The binder in this example is a nanobody, and its target is a phage head-tail joining protein. The surface it covers combines a short, acidic helical stretch, several strands, and loops bearing aromatic and charged side chains. All structures and outcomes here are predictions from a model, untested by experiment.

Target sequence: MYRPRDPFTVSMLILKPYTKTVKMVATKTYPKPEEVQEDMRISASFRTFGGSESVSNGIVTIIDTAIIETWYRPDITADCQIYVYETGKTYDIIQTPEDIDMRHQFLKFKVKAIGGKP

Starting binder sequence: QVQLQESGGGLVQPGGSLRLSCAASGDISSGTEMGWYRQAPGHQRELVAVKLSPYYSFYTESVKGRFTISRDNARKMVYLQMNSLKPEDTAVYYCNAVDQGGGYKGGYAKSYWGQGTQVTVSS

Computed backbone of the complex, before any changes:
């Protein structure tokens, strides 16, 4: 029987992409947080690796990744982004979200901070 | 079940102030996220402010510095102080309460809405 490690206390927003045609080019676009309706709000756990650092050939690379776990829902796909209200940061989903044990109870996925933007 | 009742809307001149109130009744907990949305004619409903914890509130960009959300858990009230009002703030303002799903069948937030209160900013 699976149990989440951490309580789901972090308020987040699912940003679902849509296609916007600009000069006849289909462009993948994400909504601004204020444009997203409340049914895309989730309460989740957010676990970082403590400001993950990677050292290769004496070069330190900071990797800002995290694991998010929340209640199961089928509409979070790998092309969504996650906005964390308290930090104002947006994350890309970098692994297909996992329906833990296919039981439709919990969803787990890994995210990466977008582009080092301030 | 949760019921929400807004009050405090009205007609005000640009630069004026209004304070909206929302009384919650029913089974509402301190973990319920309460906030305000607004909808102008011909526009999609948008988030205005939400009280996320005693120490943190989110505001949409256009109202930052002008609006303040506050919450009184003992009285089950949430307030929106609106200062320096502009014509573009004209909308129906809705109180909203969001409970996240729980248990093994959770996933989607349960959301409760008030009936709305009209705010009109016009000279």
């Amino acid at each position: 029987m699976y149990r989440p490690r951490d309580p789901f206390t972090v308020s987040m927003l699912i940003l679902k992409p849509y296609t916007k045609t600009v000069k006849m080019v289909a462009t993948k676009t994400y909504p601004k947080p204020e444009e997203v309706q409340e049914d895309m709000r989730i309460s989740a756990s957010f676990r970082t690796f403590g400001g993950s650092e990677s050292v290769s050939n004496g070069i330190v690379t900071i990797i800002d990744t995290a694991i998010i776990e929340t209640w199961y829902r089928p509409d979070i796909t790998a092309d969504c982004q996650i906005y964390v209200y308290e930090t104002g940061k947006t994350y890309d989903i970098i692994q297909t979200p996992e329906d833990i044990d296919m039981r439709h109870q919990f969803l787990k996925f890994k995210v990466k901070a977008i582009g080092g933007k301030p | 079940q949760v019921q929400l009742q807004e009050s405090g809307g009205g007609l005000v001149q640009p630069g004026g102030s209004l304070r909206l109130s929302c009384a919650a009744s029913g089974d509402i907990s301190s973990g319920t996220e309460m906030g305000w949305y607004r909808q102008a004619p011909g526009h999609q409903r948008e988030l205005v402010a939400v009280k996320l914890s005693p120490y943190y509130s989110f505001y949409t960009e256009s109202v930052k510095g002008r609006f303040t959300i506050s919450r009184d858990n003992a009285r089950k009230m949430v307030y929106l102080q609106m200062n320096s009002l502009k014509p573009e703030d004209t909308a129906v303002y809705y109180c909203n309460a969001v409970d996240q799903g729980g248990g093994y069948k959770g996933g989607y937030a349960k959301s409760y809405w008030g009936q709305g209160t009209q705010v009109t900013v016009s000279s």

Residues are numbered sequentially along each chain, not by an antibody scheme. Every replacement is made in the binder, and each design is compared with its parent, the best design so far.

## Design 1: position 109

Alanine 109, in the binder's CDR3 loop, is changed to proline. The starting binder has no reliable pose, so the alanine's contacts are unknown. With this replacement, the binder is predicted to bind more tightly, and the design becomes the parent. Pro109 rests against target Asp39. Its ring restricts the backbone, which may steady this glycine-rich loop.

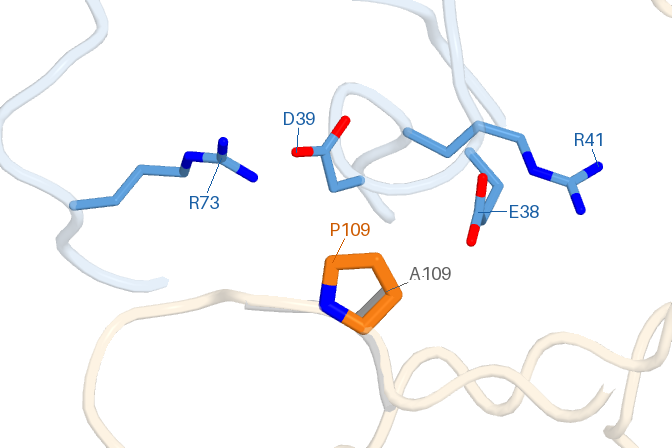
Alanine 109 to proline near target Glu38, Asp39, Arg41 and Arg73, with the old side chain gray, the new one orange and target residues blue. These views use one predicted model apiece and draw its polar contacts as dashes; only those that persist from model to model count as bonds in the text.

## Design 2: position 100

Glutamine 100 in CDR3, which lies against target Ile42 and Ser43, becomes leucine. The predicted verdict is improved binding, and the leucine is carried forward. It keeps those contacts and adds target Arg41. A nonpolar side chain probably suits this strand, where isoleucine and the hydrocarbon stem of arginine offer a greasy surface.

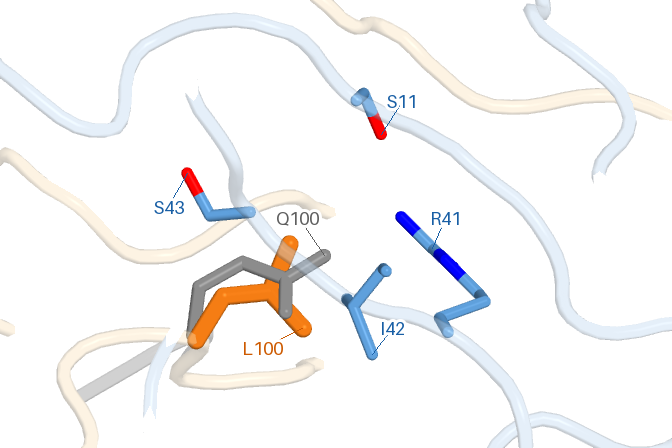
Glutamine 100 to leucine beside target Arg41, Ile42 and Ser43.

## Design 3: positions 54, 56 and 102

This design changes proline 54 to serine and tyrosine 56 to alanine in CDR2, and glycine 102 to proline in CDR3. Pro54 has no lasting contact, Tyr56 lies against target Tyr85 and Glu86 and hydrogen-bonds to the Tyr85 backbone, and Gly102 grazes target Trp71.

The combination doesn't move predicted binding, so the parent stays. Ala56 retains only Glu86, but Pro102 settles against Trp71, and binder Leu47 and Leu52 reach Tyr85 and Glu86 respectively. Gains and losses may cancel.

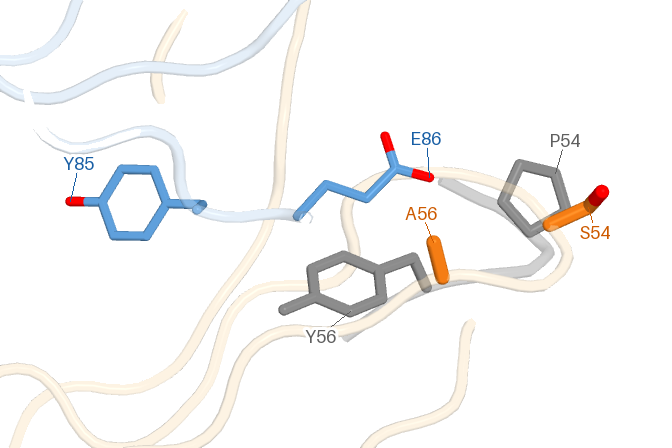
Tyrosine 56 to alanine and proline 54 to serine, with target Tyr85 and Glu86.

## Design 4: positions 102 and 109

Glycine 102, at the edge of target Trp71, becomes isoleucine, and proline 109, against target Asp39, becomes histidine. In short, much worse binding is predicted. Ile102 does pack against Trp71, but His109 only brushes target Glu38, Asp39 and Arg41, and binder Tyr108 loses target Arg73, Pro74 and Asp75. The proline may have been positioning its neighbor, although either replacement could be responsible.

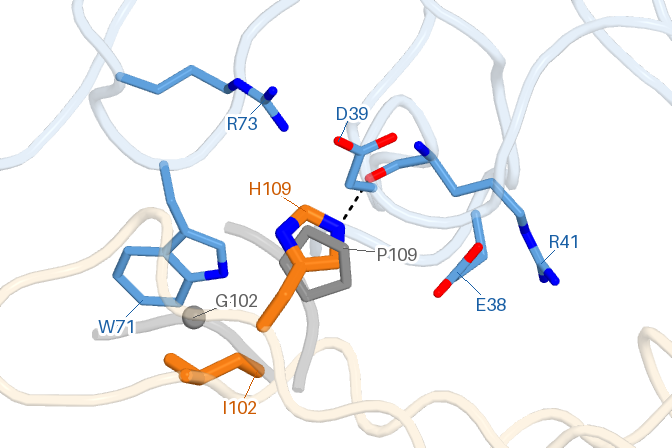
Proline 109 to histidine and glycine 102 to isoleucine, with target Glu38, Asp39, Arg41 and Trp71.

## Design 5: positions 56 and 98

Tyrosine 56, against target Tyr85 and Glu86, becomes histidine. Valine 98, which packs against target Glu38 and Arg41 from CDR3, becomes glutamine. If tested, this design is expected to fall far behind the parent. It has no dependable pose, so contacts cannot explain the result. Since position 56 has tolerated alanine, the longer, polar side chain at 98 is a reasonable suspect.

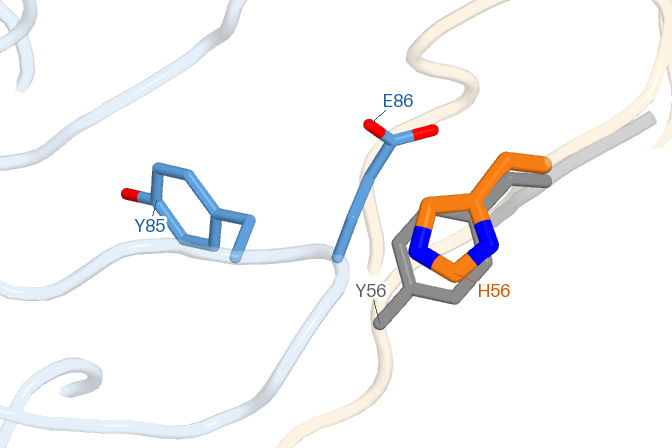
Tyrosine 56 to histidine, laid onto the parent's pose beside target Tyr85 and Glu86.

## Design 6: positions 56, 100 and 108

The replacements are tyrosine 56 to lysine, leucine 100 to tryptophan and tyrosine 108 to glutamine. On the target, the old residues cover Tyr85 and Glu86, Arg41 to Ser43, and Arg73 to Asp75, respectively. Here predicted binding gets much worse, and again no clear pose emerges. Tryptophan may be too bulky, and glutamine lacks tyrosine's flat ring, but the effects cannot be separated.

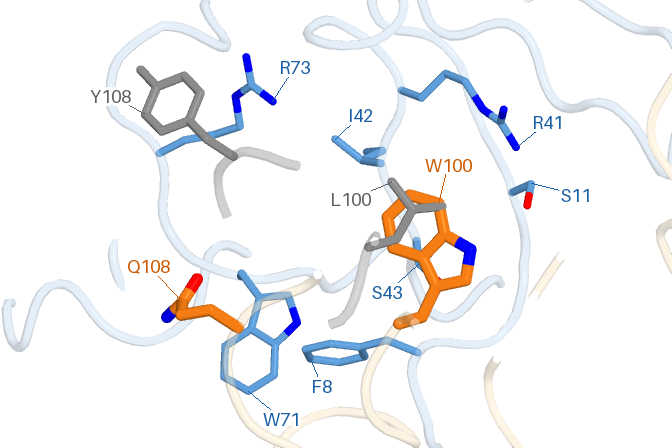
Leucine 100 to tryptophan and tyrosine 108 to glutamine, with target Arg41, Ile42, Ser43 and Arg73.

## Design 7: positions 58 and 102

Phenylalanine 58 in CDR2, which packs against target Tyr83 and Tyr85, becomes tryptophan. Glycine 102, grazing target Trp71, becomes proline. With both, the binder appears in the model to bind far more tightly, and this is the new parent.

Trp58 keeps Tyr85, extends to target Pro33 and Glu34, and hydrogen-bonds to Tyr83, which phenylalanine's ring cannot do. Pro102 lies against Trp71. These gains seem to outweigh a lost backbone hydrogen bond from binder Gly101 to Trp71 and the approach of binder Glu46 to the like-charged Glu34. Neither replacement is tried alone, so the credit belongs to the pair.

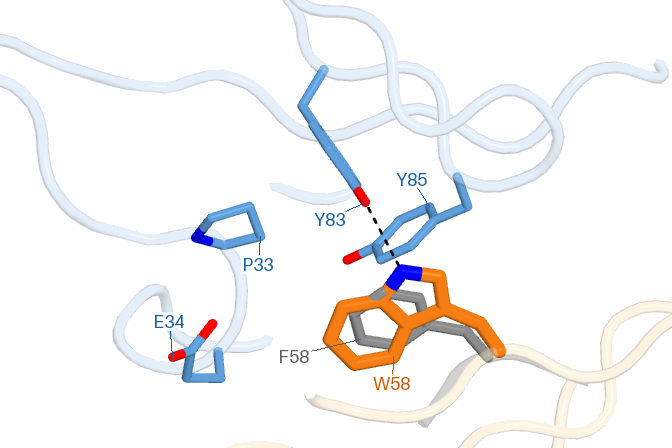
Phenylalanine 58 to tryptophan among target Pro33, Glu34, Tyr83 and Tyr85.

## Design 8: position 57

Serine 57 in CDR2, which has no lasting target contact, becomes threonine. The computed verdict is steady binding, and the parent is kept. Thr57 also stays clear of the target, which probably explains the tolerance. A hydrogen bond appears between binder Tyr37 and target Arg41 without evident benefit.

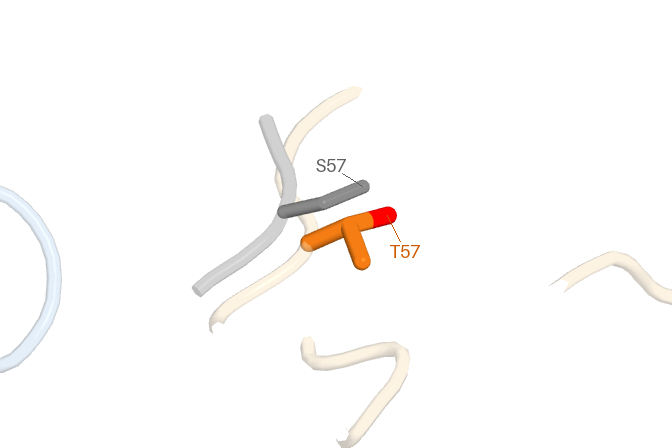
Serine 57 to threonine, with no target residue near enough to draw.

## Design 9: position 100

Leucine 100, lying along target Arg41, Ile42 and Ser43, returns to glutamine. The reversal is predicted to impair binding, so leucine stays. Gln100 hydrogen-bonds to the Arg41 backbone but packs only against Ile42 and Ser43. Binder Tyr37 and Leu52 gain contacts, while binder Gly107 loses its backbone hydrogen bond to target Tyr72 and Tyr108 loses target Arg73 and Pro74. An added hydrogen bond, it seems, need not repay lost nonpolar packing.

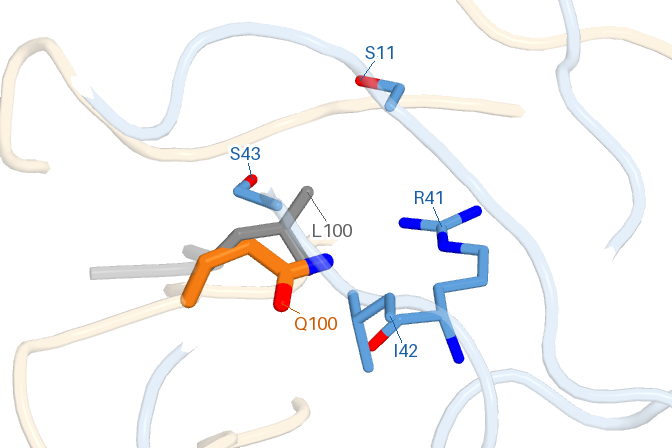
Leucine 100 to glutamine beside target Arg41, Ile42 and Ser43.

## Design 10: positions 107 to 109

Glycine 107 becomes valine, tyrosine 108 becomes serine and proline 109 becomes tyrosine. In the parent, Gly107 bonds backbone to backbone with target Tyr72, Tyr108 covers target Arg73 to Asp75, and Pro109 meets target Asp39.

The short version is a prediction of much worse binding. None of the new residues holds a contact, and the binder shifts, parting its Tyr56 from target Tyr85 and its Ser111 from target Glu38. This CDR3 segment probably anchors the wider interface.

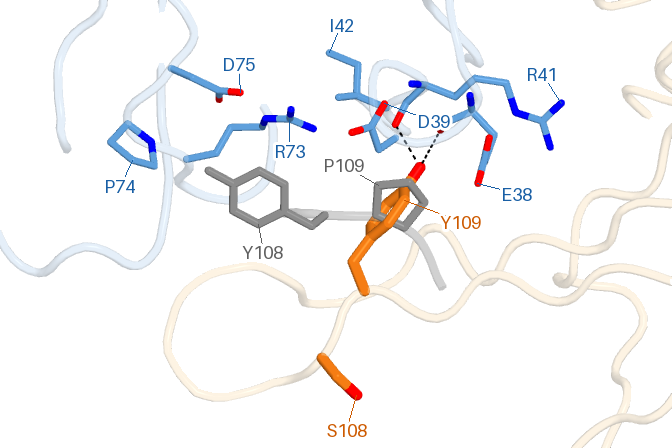
Proline 109 to tyrosine and tyrosine 108 to serine, with target Asp39, Arg73, Pro74 and Asp75.

## Design 11: position 54

Proline 54, which makes no regular contact with the target, becomes serine. In a test, this design is expected to come out level with the parent, which is retained. Ser54 likewise stays off the target, suggesting that CDR2 does not need proline's rigidity here.

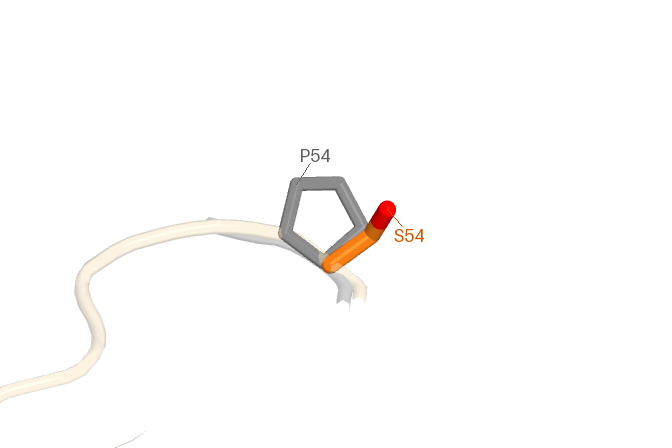
Proline 54 to serine, with no target residue within drawing range.

## Design 12: positions 54, 56 and 57

This design combines proline 54 to serine, tyrosine 56 to alanine and serine 57 to threonine. Of the old residues only Tyr56 engages the target, packing against Tyr85 and Glu86 and hydrogen-bonding to their backbones. This time predicted binding gets better, and all three replacements are carried forward.

Ala56 keeps Glu86, Ser54 grazes it and Thr57 remains clear. Binder Leu52 now reaches Glu86, and binder Tyr37 hydrogen-bonds to target Arg41. Removing the large ring may let CDR2 sit closer. The replacements at 54 and 57 are each neutral alone, which points toward alanine, but it may need their company or the parent's Trp58, absent from Design 3.

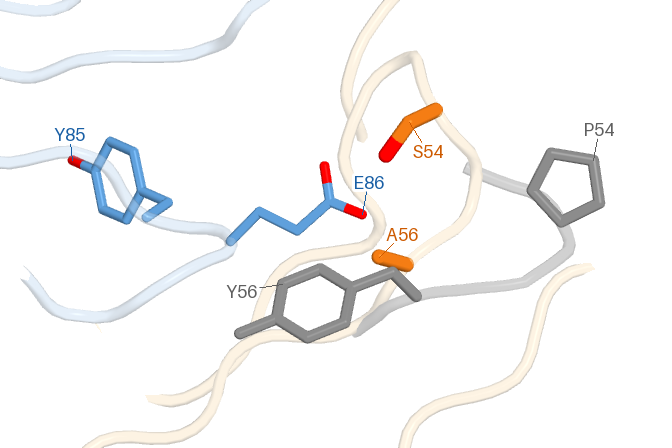
Tyrosine 56 to alanine and proline 54 to serine next to target Tyr85 and Glu86.

## Design 13: positions 103, 108 and 111

In CDR3, glycine 103 becomes serine, tyrosine 108 becomes glycine and serine 111 becomes asparagine. Gly103 has no stable contact, Tyr108 covers target Arg73 to Asp75 and hydrogen-bonds to Asp75, and Ser111 hydrogen-bonds to target Glu38.

With these replacements, the modelled binder holds the target less tightly. Gly108 merely skims target Asp39 and Arg73, Ser103 skims target Trp71 and Tyr72, and Asn111 touches Glu38 without the hydrogen bond. Losing the tyrosine ring is plausibly the main cost.

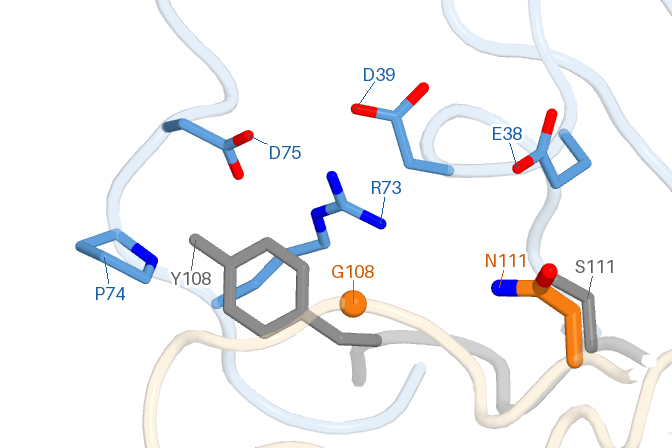
Tyrosine 108 to glycine and serine 111 to asparagine, with target Glu38, Arg73, Pro74 and Asp75.

## Design 14: positions 50 and 109

Valine 50 in CDR2, which grazes target Arg41, becomes proline, and proline 109, against target Asp39, becomes serine. The predicted verdict is sharply worsened binding. Ser109 hydrogen-bonds to the backbone of target Glu38, and Pro50 brushes Arg41 and target Tyr85. However, binder Tyr37, Leu52 and Thr60 lose target Arg41, Glu86 and Glu34, respectively. Proline may distort the strand at 50, its removal may loosen CDR3, or both.

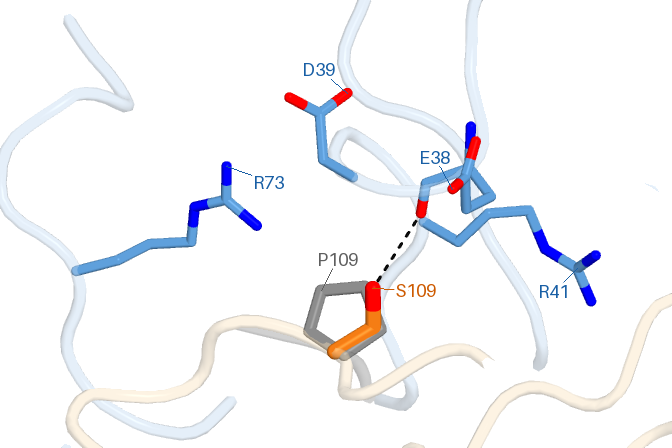
Proline 109 to serine near target Glu38, Asp39, Arg41 and Arg73.

## Design 15: positions 53 and 111

Serine 53 in CDR2, just touching target Thr9, and serine 111, hydrogen-bonded to target Glu38, both become alanine. The pair leaves predicted binding about where it was, and neither is kept. Ala53 loses contact, while Ala111 still packs against Glu38, although binder Val98 no longer does. Neither hydroxyl seems essential.

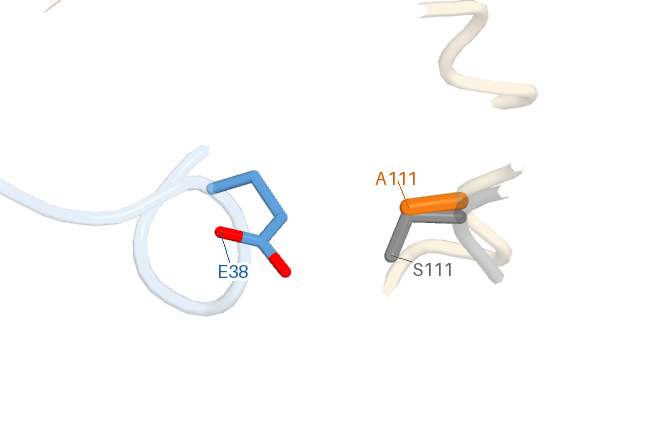
Serine 111 to alanine beside target Glu38.

## Design 16: position 53

Serine 53, at the fringe of target Thr9, becomes threonine. In brief, no change in binding is predicted, so the parent stands. Thr53 touches Thr9 just as lightly, as befits a position at the rim of the interface.

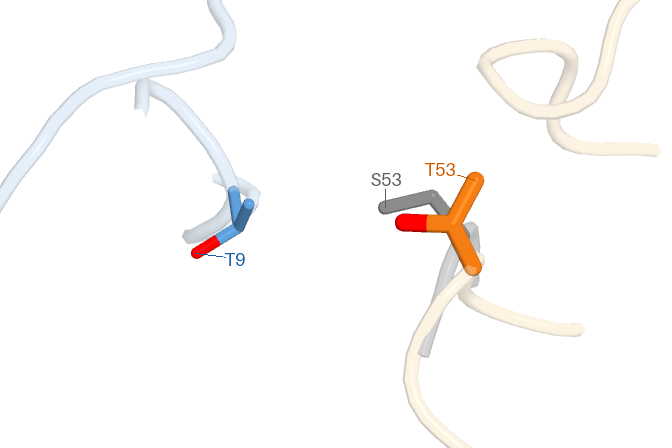
Serine 53 to threonine beside target Thr9.

## Design 17: positions 100 and 106

Leucine 100, along target Arg41 to Ser43, becomes isoleucine, and glycine 106 in CDR3, grazing target Trp71 and Tyr72, becomes alanine. If tested, this design is expected to match the parent, which remains in place. Ile100 keeps Arg41 and Ile42, Ala106 makes no lasting contact, and binder Leu47 and Leu52 switch partners. Isoleucine probably preserves enough nonpolar packing.

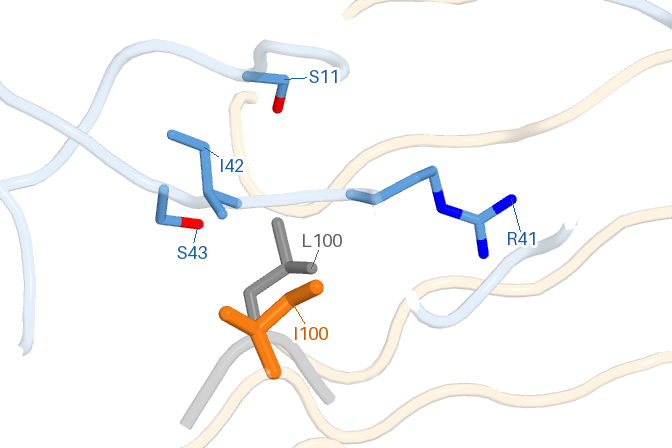
Leucine 100 to isoleucine, with target Arg41, Ile42 and Ser43.

## Design 18: positions 100 and 101

Leucine 100, on the same target strand, becomes methionine. Glycine 101, whose backbone hydrogen-bonds to target Trp71 in this parent, becomes aspartate. Predicted binding stays where it was, and the parent is unchanged. Met100 covers Arg41 to Ser43 as leucine does, again suggesting that a medium-sized nonpolar side chain suffices. Asp101 only brushes Trp71, so that hydrogen bond appears dispensable.

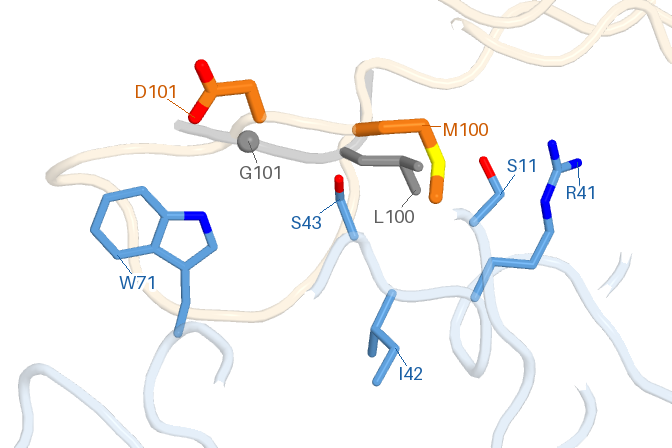
Leucine 100 to methionine and glycine 101 to aspartate, with target Arg41, Ile42, Ser43 and Trp71.

## The resulting binder

The best design overall is Design 12, which carries Ser54, Ala56, Thr57, Trp58, Leu100, Pro102 and Pro109. It has a confidently modelled interface and is predicted to bind far better than the starting binder.

Final binder sequence: QVQLQESGGGLVQPGGSLRLSCAASGDISSGTEMGWYRQAPGHQRELVAVKLSSYATWYTESVKGRFTISRDNARKMVYLQMNSLKPEDTAVYYCNAVDLGPGYKGGYPKSYWGQGTQVTVSS

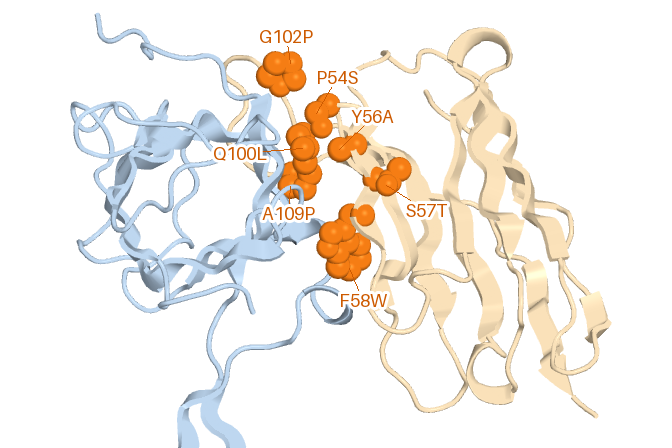
The whole final complex, with the target pale blue, the binder pale orange and the side chains that differ from the start as orange spheres.

## What the target asks of a binder

The predictions favor a CDR3 with nonpolar packing and a restrained backbone. Binder position 100 prefers a medium-sized nonpolar side chain against target Arg41 to Ser43, with leucine, isoleucine and methionine all serving. Proline suits 109, against target Asp39. Tyr108, over target Arg73 to Asp75, is best kept along with Gly107 and Val98, although all are replaced only in combinations.

The model also favors Trp58, between the target's helical stretch and its Tyr83 and Tyr85, together with Pro102 against target Trp71. A small residue suits 56 when accompanied by Ser54 and Thr57, while 53, 54 and 57 individually tolerate modest changes.

Several unvaried binder residues complete the predicted interface: Glu33 forms a salt bridge with target Arg41, Arg45 forms one with target Glu38, Tyr37 and Trp113 hydrogen-bond to those same residues respectively, and Leu47 bonds backbone to backbone with target Glu34.

The predictions argue against glutamine at 100 and, less directly, against tryptophan there, glutamine at 98, proline at 50, and the loss of Tyr108 or Pro109. Above all, they discourage giving up well-seated CDR3 packing for an extra hydrogen bond.